Side-chain swaps in a nanobody against a glycosyltransferase

The target is a glycosyltransferase from Alphaproteobacteria, possibly a single domain of it: MRPQQHVVVMARRPEWGRVKTRLAADLGDNAALALYRRLLCSTLRCLARDERWITVIAATPPDAARGREPWTRGLPAIAQVGGGLGERMQAAFDAMPPGPVVMVGSDIPDLRSRHVARAFRALKHHDAVFGPALDGGYWLIGVSEKLRQRPLFSEVCWSTADALNDTLQGLPPWAKVAMVDRLGDIDTSDDLERWRRRASSRR

The starting nanobody, numbered sequentially along its chain: EVQLVESGGGQVETGGSLRLSCQASGSTSLIEQTAWFRQRPGKEREFVATIFIENDIITYGSSVKGRFTISRDNAKSTVYLQMNSLKPEDTAVYYCYAHDRDSASWGQGTQVTVSS

This is the structural model for those sequences.
């Protein structure tokens, strides 16, 4: 009746000196690693406990997918295969079983299962869904099974504020697109401080 | 469901301007996205500009960014495409597009011809 829903979390192995390097320049590598681990663990736990979908990690470096490493929390993992981000995302979509797929990053502190649930609801009536980010990119992309059959990311400039525009431009004209919640990631000290103020006021 | 009718096409010299209009009728309050696409001679239909209404997100195709502006007037149920600094490669049939949750609609198209 309903095709199985899969969520892919794009994640890097938490390693000292290898994660959040811009933030590490301000806070030191120990603090940056600790923050990354906390965000990653929160995301994986939040999404994995929800029975509406299967949570899969797309891991980098590729050997992180094979090691049954503690940070993966026993979740299924696949390797991010070579090339640029678009190729890695496309390969991760291609690797999922039939059904709609939602893909998210690992550094979105306000991400909750309700945001992913809204994306899957949109996919019942749309071919693609995006969660717009604050910087002209997106924190979430979801695609229907039909749209997954096509290459999606061949003309995207990932290093600019044009990532959302470029991805939309590459979709076939028949694709119906929905937009859902706007969320931000943590990349700089300013992002972290802004998030800390919001988290304190909610407590 | 909505019906879409484009107008404002015509012939203009290189460097000139045109403003296209797309009048929507029917169940227009349910529209989630409006857009312009174009089909150049011998080419497939391509994205030009869009508005996602709830999010107020506007995006443009790379070949028109900075020269074209999409806008809307809710009171008139009309979407506009202001086309400035026109080039011969902008010659195309321009199509208005809109969708709600359940369906998508296309206009009949309006011809824009940019002469040298």
């Amino acid at each position: 009746m309903r095709p199985q829903q899969h969520v892919v979390v794009m994640a890097r192995r938490p390693e000292w000196g290898r994660v959040k390097t811009r933030l590490a320049a301000d806070l030191g590598d120990n603090a940056a690693l600790a923050l990354y681990r906390r965000l990653l663990c929160s995301t994986l736990r939040c999404l994995a406990r929800d029975e509406r979908w299967i949570t899969v990690i797309a891991a980098t470096p590729p050997d992180a997918a094979r090691g049954r490493e503690p940070w993966t929390r026993g979740l299924p993992a696949i390797a991010q295969v070579g090339g640029g981000l678009g190729e890695r995302m496309q390969a991760a979509f291609d690797a999922m079983p039939p059904g709609p797929v939602v893909m998210v990053g690992s550094d979105i502190p306000d991400l909750r299962s309700r945001h992913v649930a809204r994306a899957f609801r949109a996919l019942k009536h749309h071919d693609a869904v995006f969660g717009p980010a604050l910087d002209g990119g997106y924190w979430l992309i979801g695609v229907s099974e039909k749209l997954r059959q096509r290459p999606l990311f061949s003309e995207v400039c990932w290093s600019t504020a044009d990532a959302l525009n470029d991805t939309l431009q590459g979709l076939p004209p028949w694709a119906k697109v929905a937009m859902v919640d706007r969320l931000g990631d943590i990349d700089t000290s300013d992002d972290l401080e802004r998030w800390r103020r919001r988290a304190s006021s909610r407590r | 469901e909505v019906q879409l009718v484009e107008s404002g096409g015509g012939q203009v010299e290189t460097g000139g301007s045109l403003r296209l209009s797309c009048q929507a009728s029917g169940s227009t309050s349910l529209i989630e996205q409006t857009a312009w696409f174009r089909q150049r001679p011998g080419k497939e239909r391509e994205f030009v500009a869009t508005i996602f209404i709830e999010n107020d997100i506007i995006t443009y195709g790379s070949s028109v960014k900075g020269r074209f502006t999409i806008s809307r007037d809710n009171a008139k149920s009309t979407v506009y495409l202001q086309m400035n600094s026109l080039k011969p490669e902008d010659t195309a049939v321009y199509y208005c597009y809109a969708h709600d949750r359940d369906s998508a609609s296309w206009g009949q198209g309006t011809q824009v011809t940019v002469s040298s």

All structures, and all verdicts on whether a swap strengthened, weakened or maintained binding, came from calculation and not experiment.

The first mutant combined N55W in CDR2 with H99V in CDR3, and predicted affinity fell sharply. The binder's N55 had rested against target M179, while its H99 had lain against target K176 and hydrogen-bonded to the backbone of V177. Valine cannot make that side-chain bond, and tryptophan needs far more room than asparagine. The mutant could not be placed reliably on the target, and the blame could not be assigned to either swap.

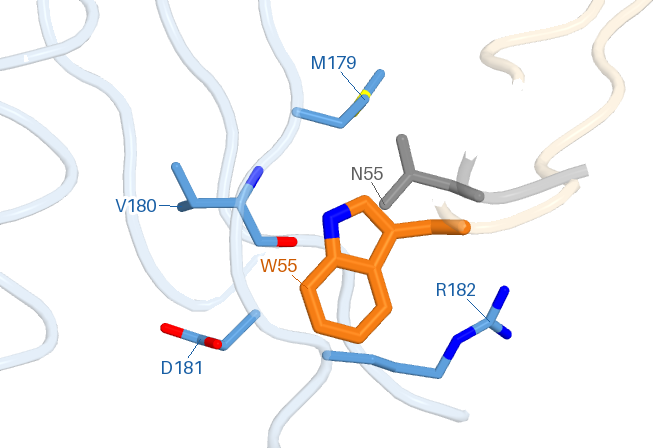
N55W beside target M179, V180, D181 and R182, with the old side chain in gray, the new one in orange and target residues in blue. The close-ups each come from a single predicted structure, whose polar contacts are dashed; only those that persist from model to model count as bonds in the text.

Y97W, in CDR3 of the starting design, was strongly disfavored by the calculation. The tyrosine had only grazed target P173, A175 and K176, and with tryptophan no dependable binding arrangement emerged. The larger ring may not have fitted beside this target loop.

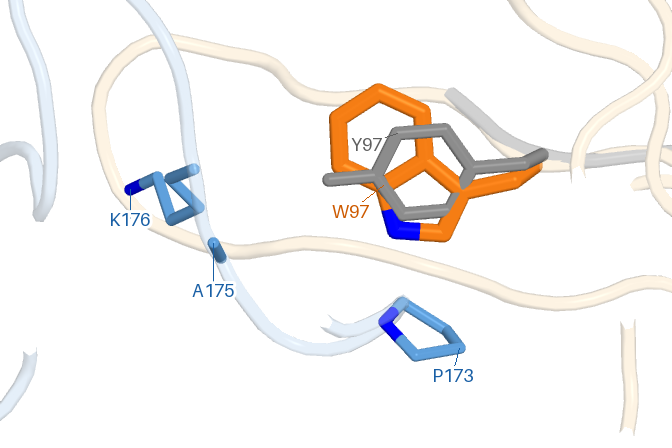
Y97W overlaid on the earlier design's pose, with target P173, A175 and K176.

T59I, in CDR2, left predicted affinity about level. The threonine had packed against N165 and L168 on a target helix, and isoleucine kept both while also reaching L164. That extra hydrophobic contact apparently counted for little, and the starting sequence remained the working design.

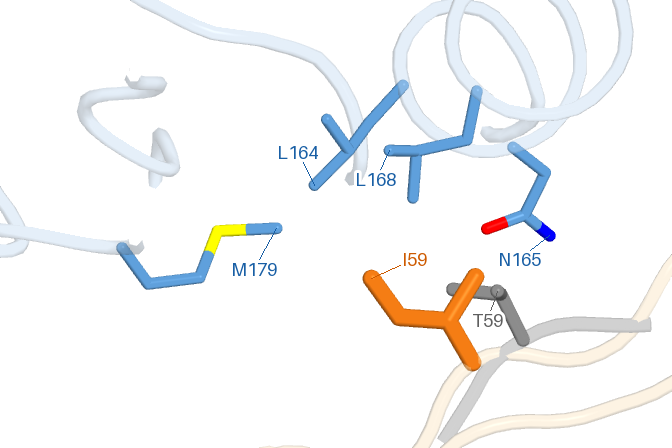
T59I with target L164, N165, L168 and M179.

Pairing F52R in CDR2 with D100G in CDR3 brought a large predicted loss. The binder's F52 had covered a hydrophobic patch formed by target L168, V177 and M179, and the backbone of its D100 had hydrogen-bonded to target K176. A charged arginine is a poor partner for such a patch, and glycine can loosen a loop. Either could have contributed, and there was no trustworthy model of the complex to tell them apart.

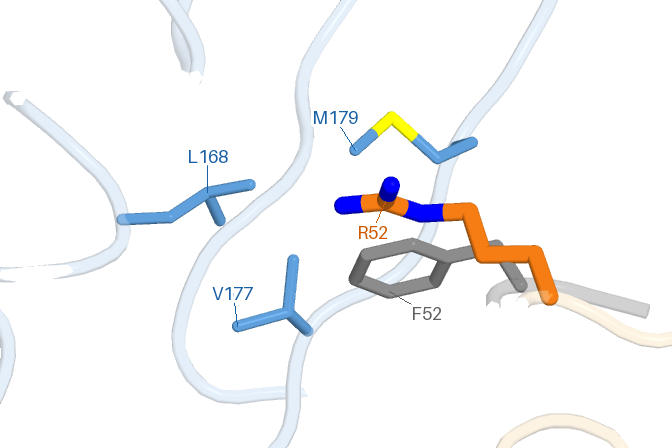
F52R overlaid on the earlier design's pose, with target L168, V177 and M179.

F52M on its own was also expected to hurt badly, and again the binder found no well-defined placement. Methionine is hydrophobic but narrow and flexible, which suggested that the patch at target L168, V177 and M179 called for the broad, rigid face of a ring as well as a nonpolar surface.

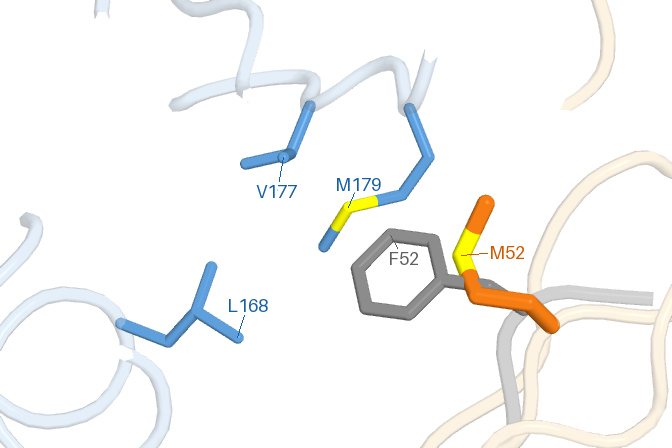
F52M overlaid on the earlier design's pose, with target L168, V177 and M179.

With Q33R, in CDR1, predicted affinity rose. The glutamine had merely brushed target V177, whereas arginine hydrogen-bonded to the backbone of target A175. Its length and its hydrogen-donating tip plausibly suited a backbone carbonyl there. CDR3 adjusted too: the binder's Y97 gained a bond to the same A175 backbone, and D102 replaced D100 as a backbone partner of target K176. This mutant became the working design.

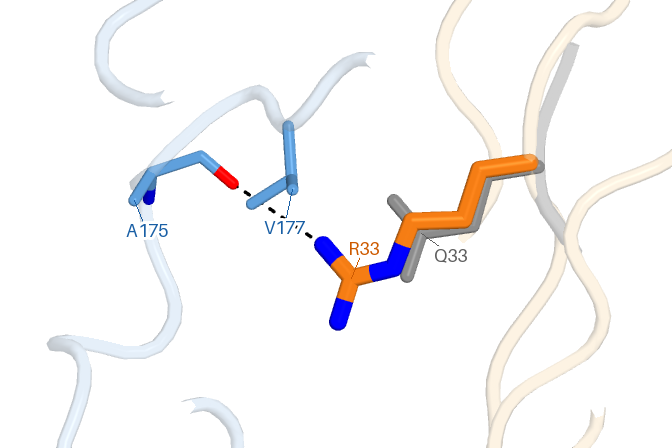
Q33R with target A175 and V177.

T59Y, added in CDR2, gave a predicted gain. Tyrosine kept the threonine's contacts with target N165 and L168 and extended to L164 and M179. The binder's F52 also picked up target A178, while its I57 left target P132. Since isoleucine had reached L164 to no effect, the benefit may have come from the ring bridging the helix and the strand carrying M179. The working design now held R33 and Y59.

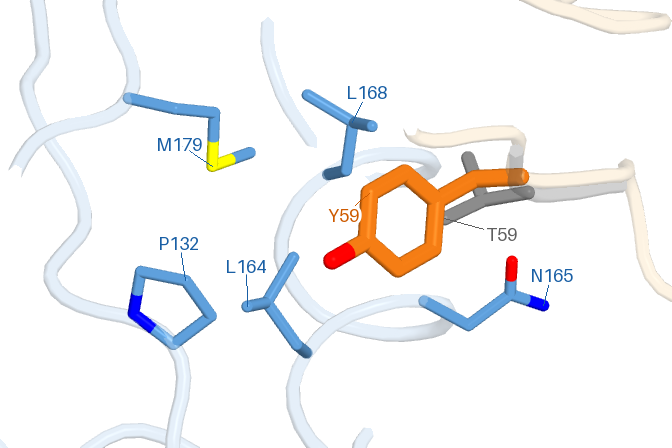
T59Y with target P132, L164, N165, L168 and M179.

The next mutant made two CDR2 swaps, N55W and Y59P, and was favored by the calculation. In the working design N55 had no lasting contact, but tryptophan spread across target P132, M179, V180 and D181, a stretch that could offer its large ring a surface to bury. Proline gave up target L164 and M179 and retained N165 and L168. Elsewhere in the binder, D56 formed a salt bridge with target R182, I57 returned to P132, H99 packed against V177, and F52 lost A178.

Both swaps entered the working design, although this mutant alone could not divide the credit. W55 was evidently acceptable here, which cast suspicion on H99V in the first mutant, with the caveat that positions 33 and 59 had changed since.

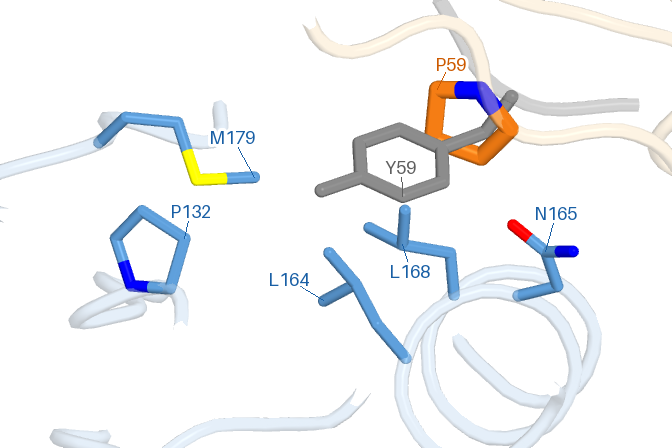
Y59P with target P132, L164, N165, L168 and M179.

F52S, in CDR2, caused a steep fall in predicted affinity. The small, polar serine held none of the ring's contacts with target L168, V177 and M179. The binder's W55 shifted toward V177 and A178, abandoning P132, V180 and D181, and its I57 picked up L164. The loop seemed to sag into the vacancy, so F52 probably both covered the patch and held its neighbors in position.

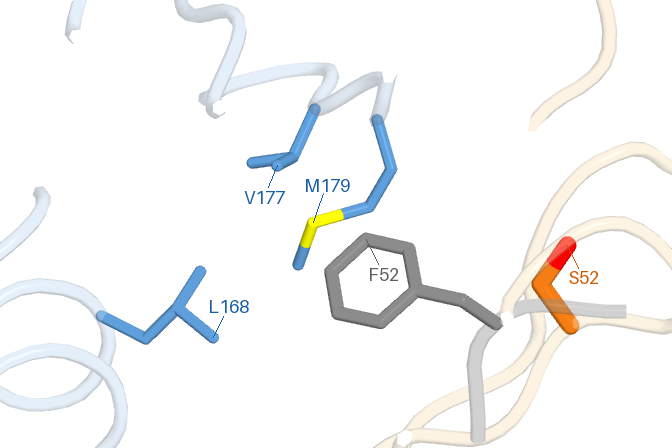
F52S with target L168, V177 and M179.

Y97M, in CDR3, made little predicted difference and was not kept. Methionine lost the tyrosine's hydrogen bond to the backbone of target A175 and only skimmed P173. That bond therefore looked dispensable, and the earlier trouble with tryptophan was more likely a matter of bulk or shape than of the missing hydroxyl.

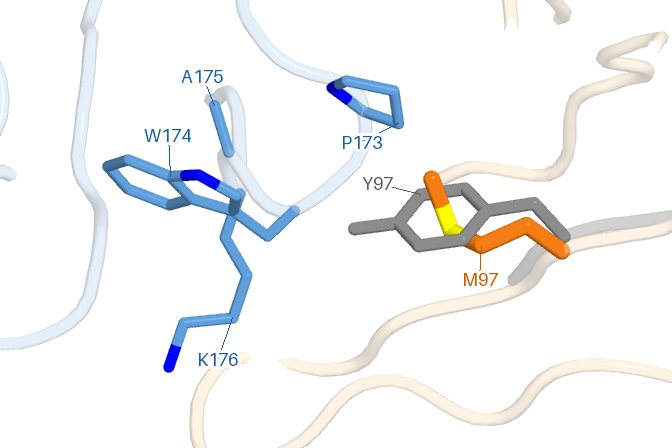
Y97M with target P173, W174, A175 and K176.

The calculation was similarly indifferent to R101N in CDR3. Like arginine, asparagine lay against target H125 and kept the backbone hydrogen bond to K176, which needs no particular side chain. It added a hydrogen bond to H125, while the salt bridge between binder D56 and target R182 disappeared. These changes may have offset each other, and R101 stayed.

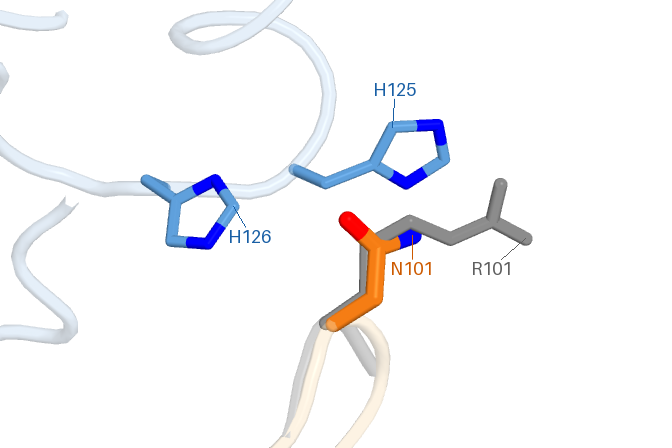
R101N with target H125 and H126.

R33K, in CDR1, produced a large predicted loss. Arginine had bonded to the backbone of target A175 and by now also packed against V177, but lysine made only glancing contact with either. The binder's Y97 lost its own bond to A175, and a new backbone bond from binder Y60 to target N165 did not compensate. As lysine preserved the charge, what mattered was probably arginine's longer reach and flat guanidinium group, both of which glutamine had also lacked.

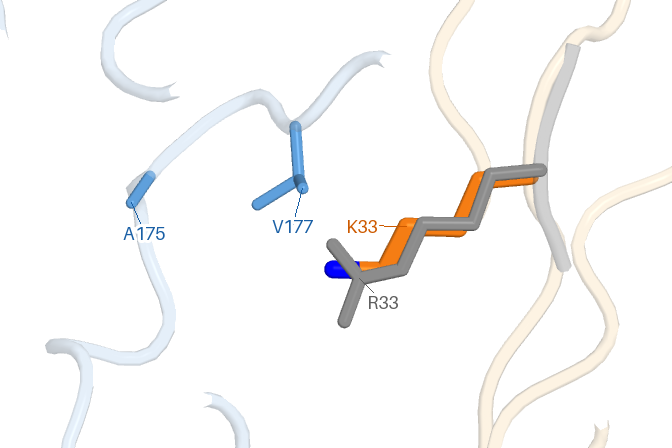
R33K with target A175 and V177.

P59T restored the original CDR2 threonine, and predicted affinity hardly moved. Both residues packed against target N165 and L168. Binder Y60 gained a backbone bond to N165 and binder A104 met K176, while R33 lost its packing on V177 and D56 its salt bridge. Proline stayed in the working design, but because threonine served about as well, the earlier gain from the paired swaps most likely belonged to W55.

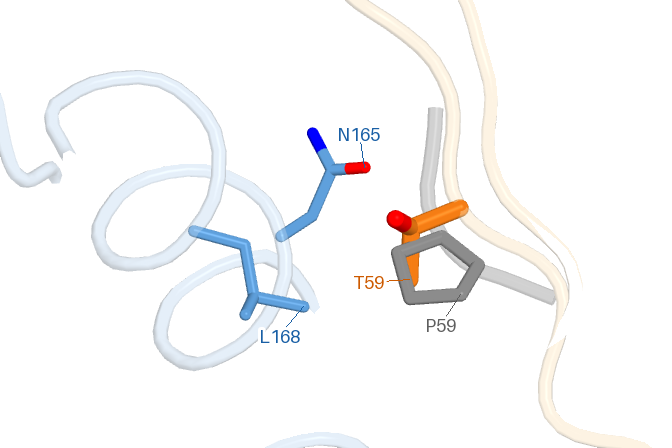
P59T with target N165 and L168.

I57K, in CDR2, was expected to hurt. Isoleucine had packed against target P132 and R182, whereas lysine settled on nothing, and the binder's W55 lost hold of V180 and D181. The backbone bond from binder Y60 to target N165 appeared again. A flexible, positive side chain was probably ill suited to a spot beside a proline ring and a positively charged arginine.

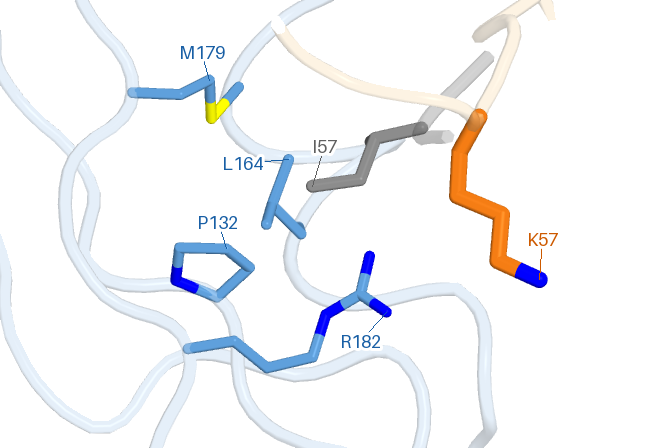
I57K with target P132, L164, M179 and R182.

Predicted affinity also fell with D56L in CDR2. The aspartate had formed a salt bridge with target R182, and leucine made no persistent contact in its place. Yet that bridge had vanished in the R101N and P59T mutants at no clear cost, so it may not be the whole explanation. Leaving a hydrophobic side chain without a partner could also have been unfavorable.

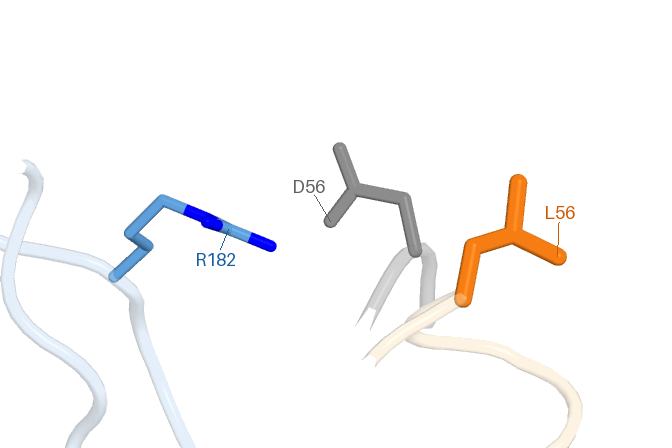
D56L with target R182.

The best design overall carried Q33R, N55W and T59P relative to the start. It had a confidently modelled interface and was predicted to bind far better than the starting nanobody: EVQLVESGGGQVETGGSLRLSCQASGSTSLIERTAWFRQRPGKEREFVATIFIEWDIIPYGSSVKGRFTISRDNAKSTVYLQMNSLKPEDTAVYYCYAHDRDSASWGQGTQVTVSS

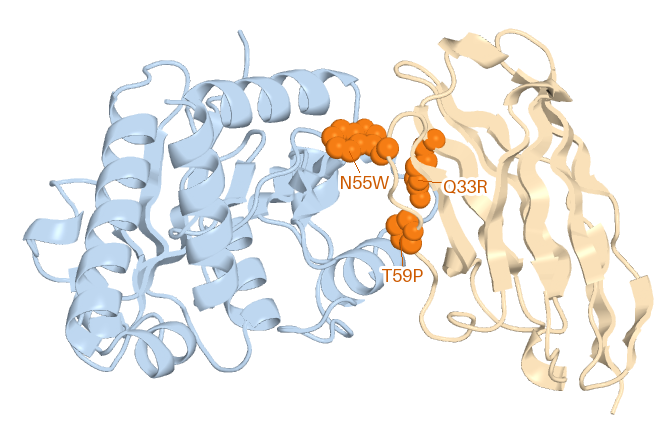
The final complex, with the target in pale blue, the binder in pale orange and the side chains that differ from the start as orange spheres.

For this target, the predictions favor a binder with phenylalanine at 52 over target L168, V177 and M179, arginine at 33 reaching the backbone of A175, and tryptophan at 55 across P132 and M179 to D181. Beside these, they favor a hydrophobic isoleucine at 57 against target P132 and an acidic residue at 56 facing R182. Histidine at 99, which bonded to the target's V177 backbone, seems worth keeping, although it was never swapped alone. The binder's E32, K65 and framework contacts with target Q169 and P173 also lined the interface but went untested.

There was more latitude at binder positions 59, 97 and 101. Proline and threonine were about equivalent at 59, where tyrosine was predicted to help alongside N55 but was never tried with W55. Methionine was tolerated at 97, as was asparagine at 101. The predictions argue against giving up the ring at 52, placing lysine at 33 or 57, putting leucine at 56, or enlarging 97 to tryptophan.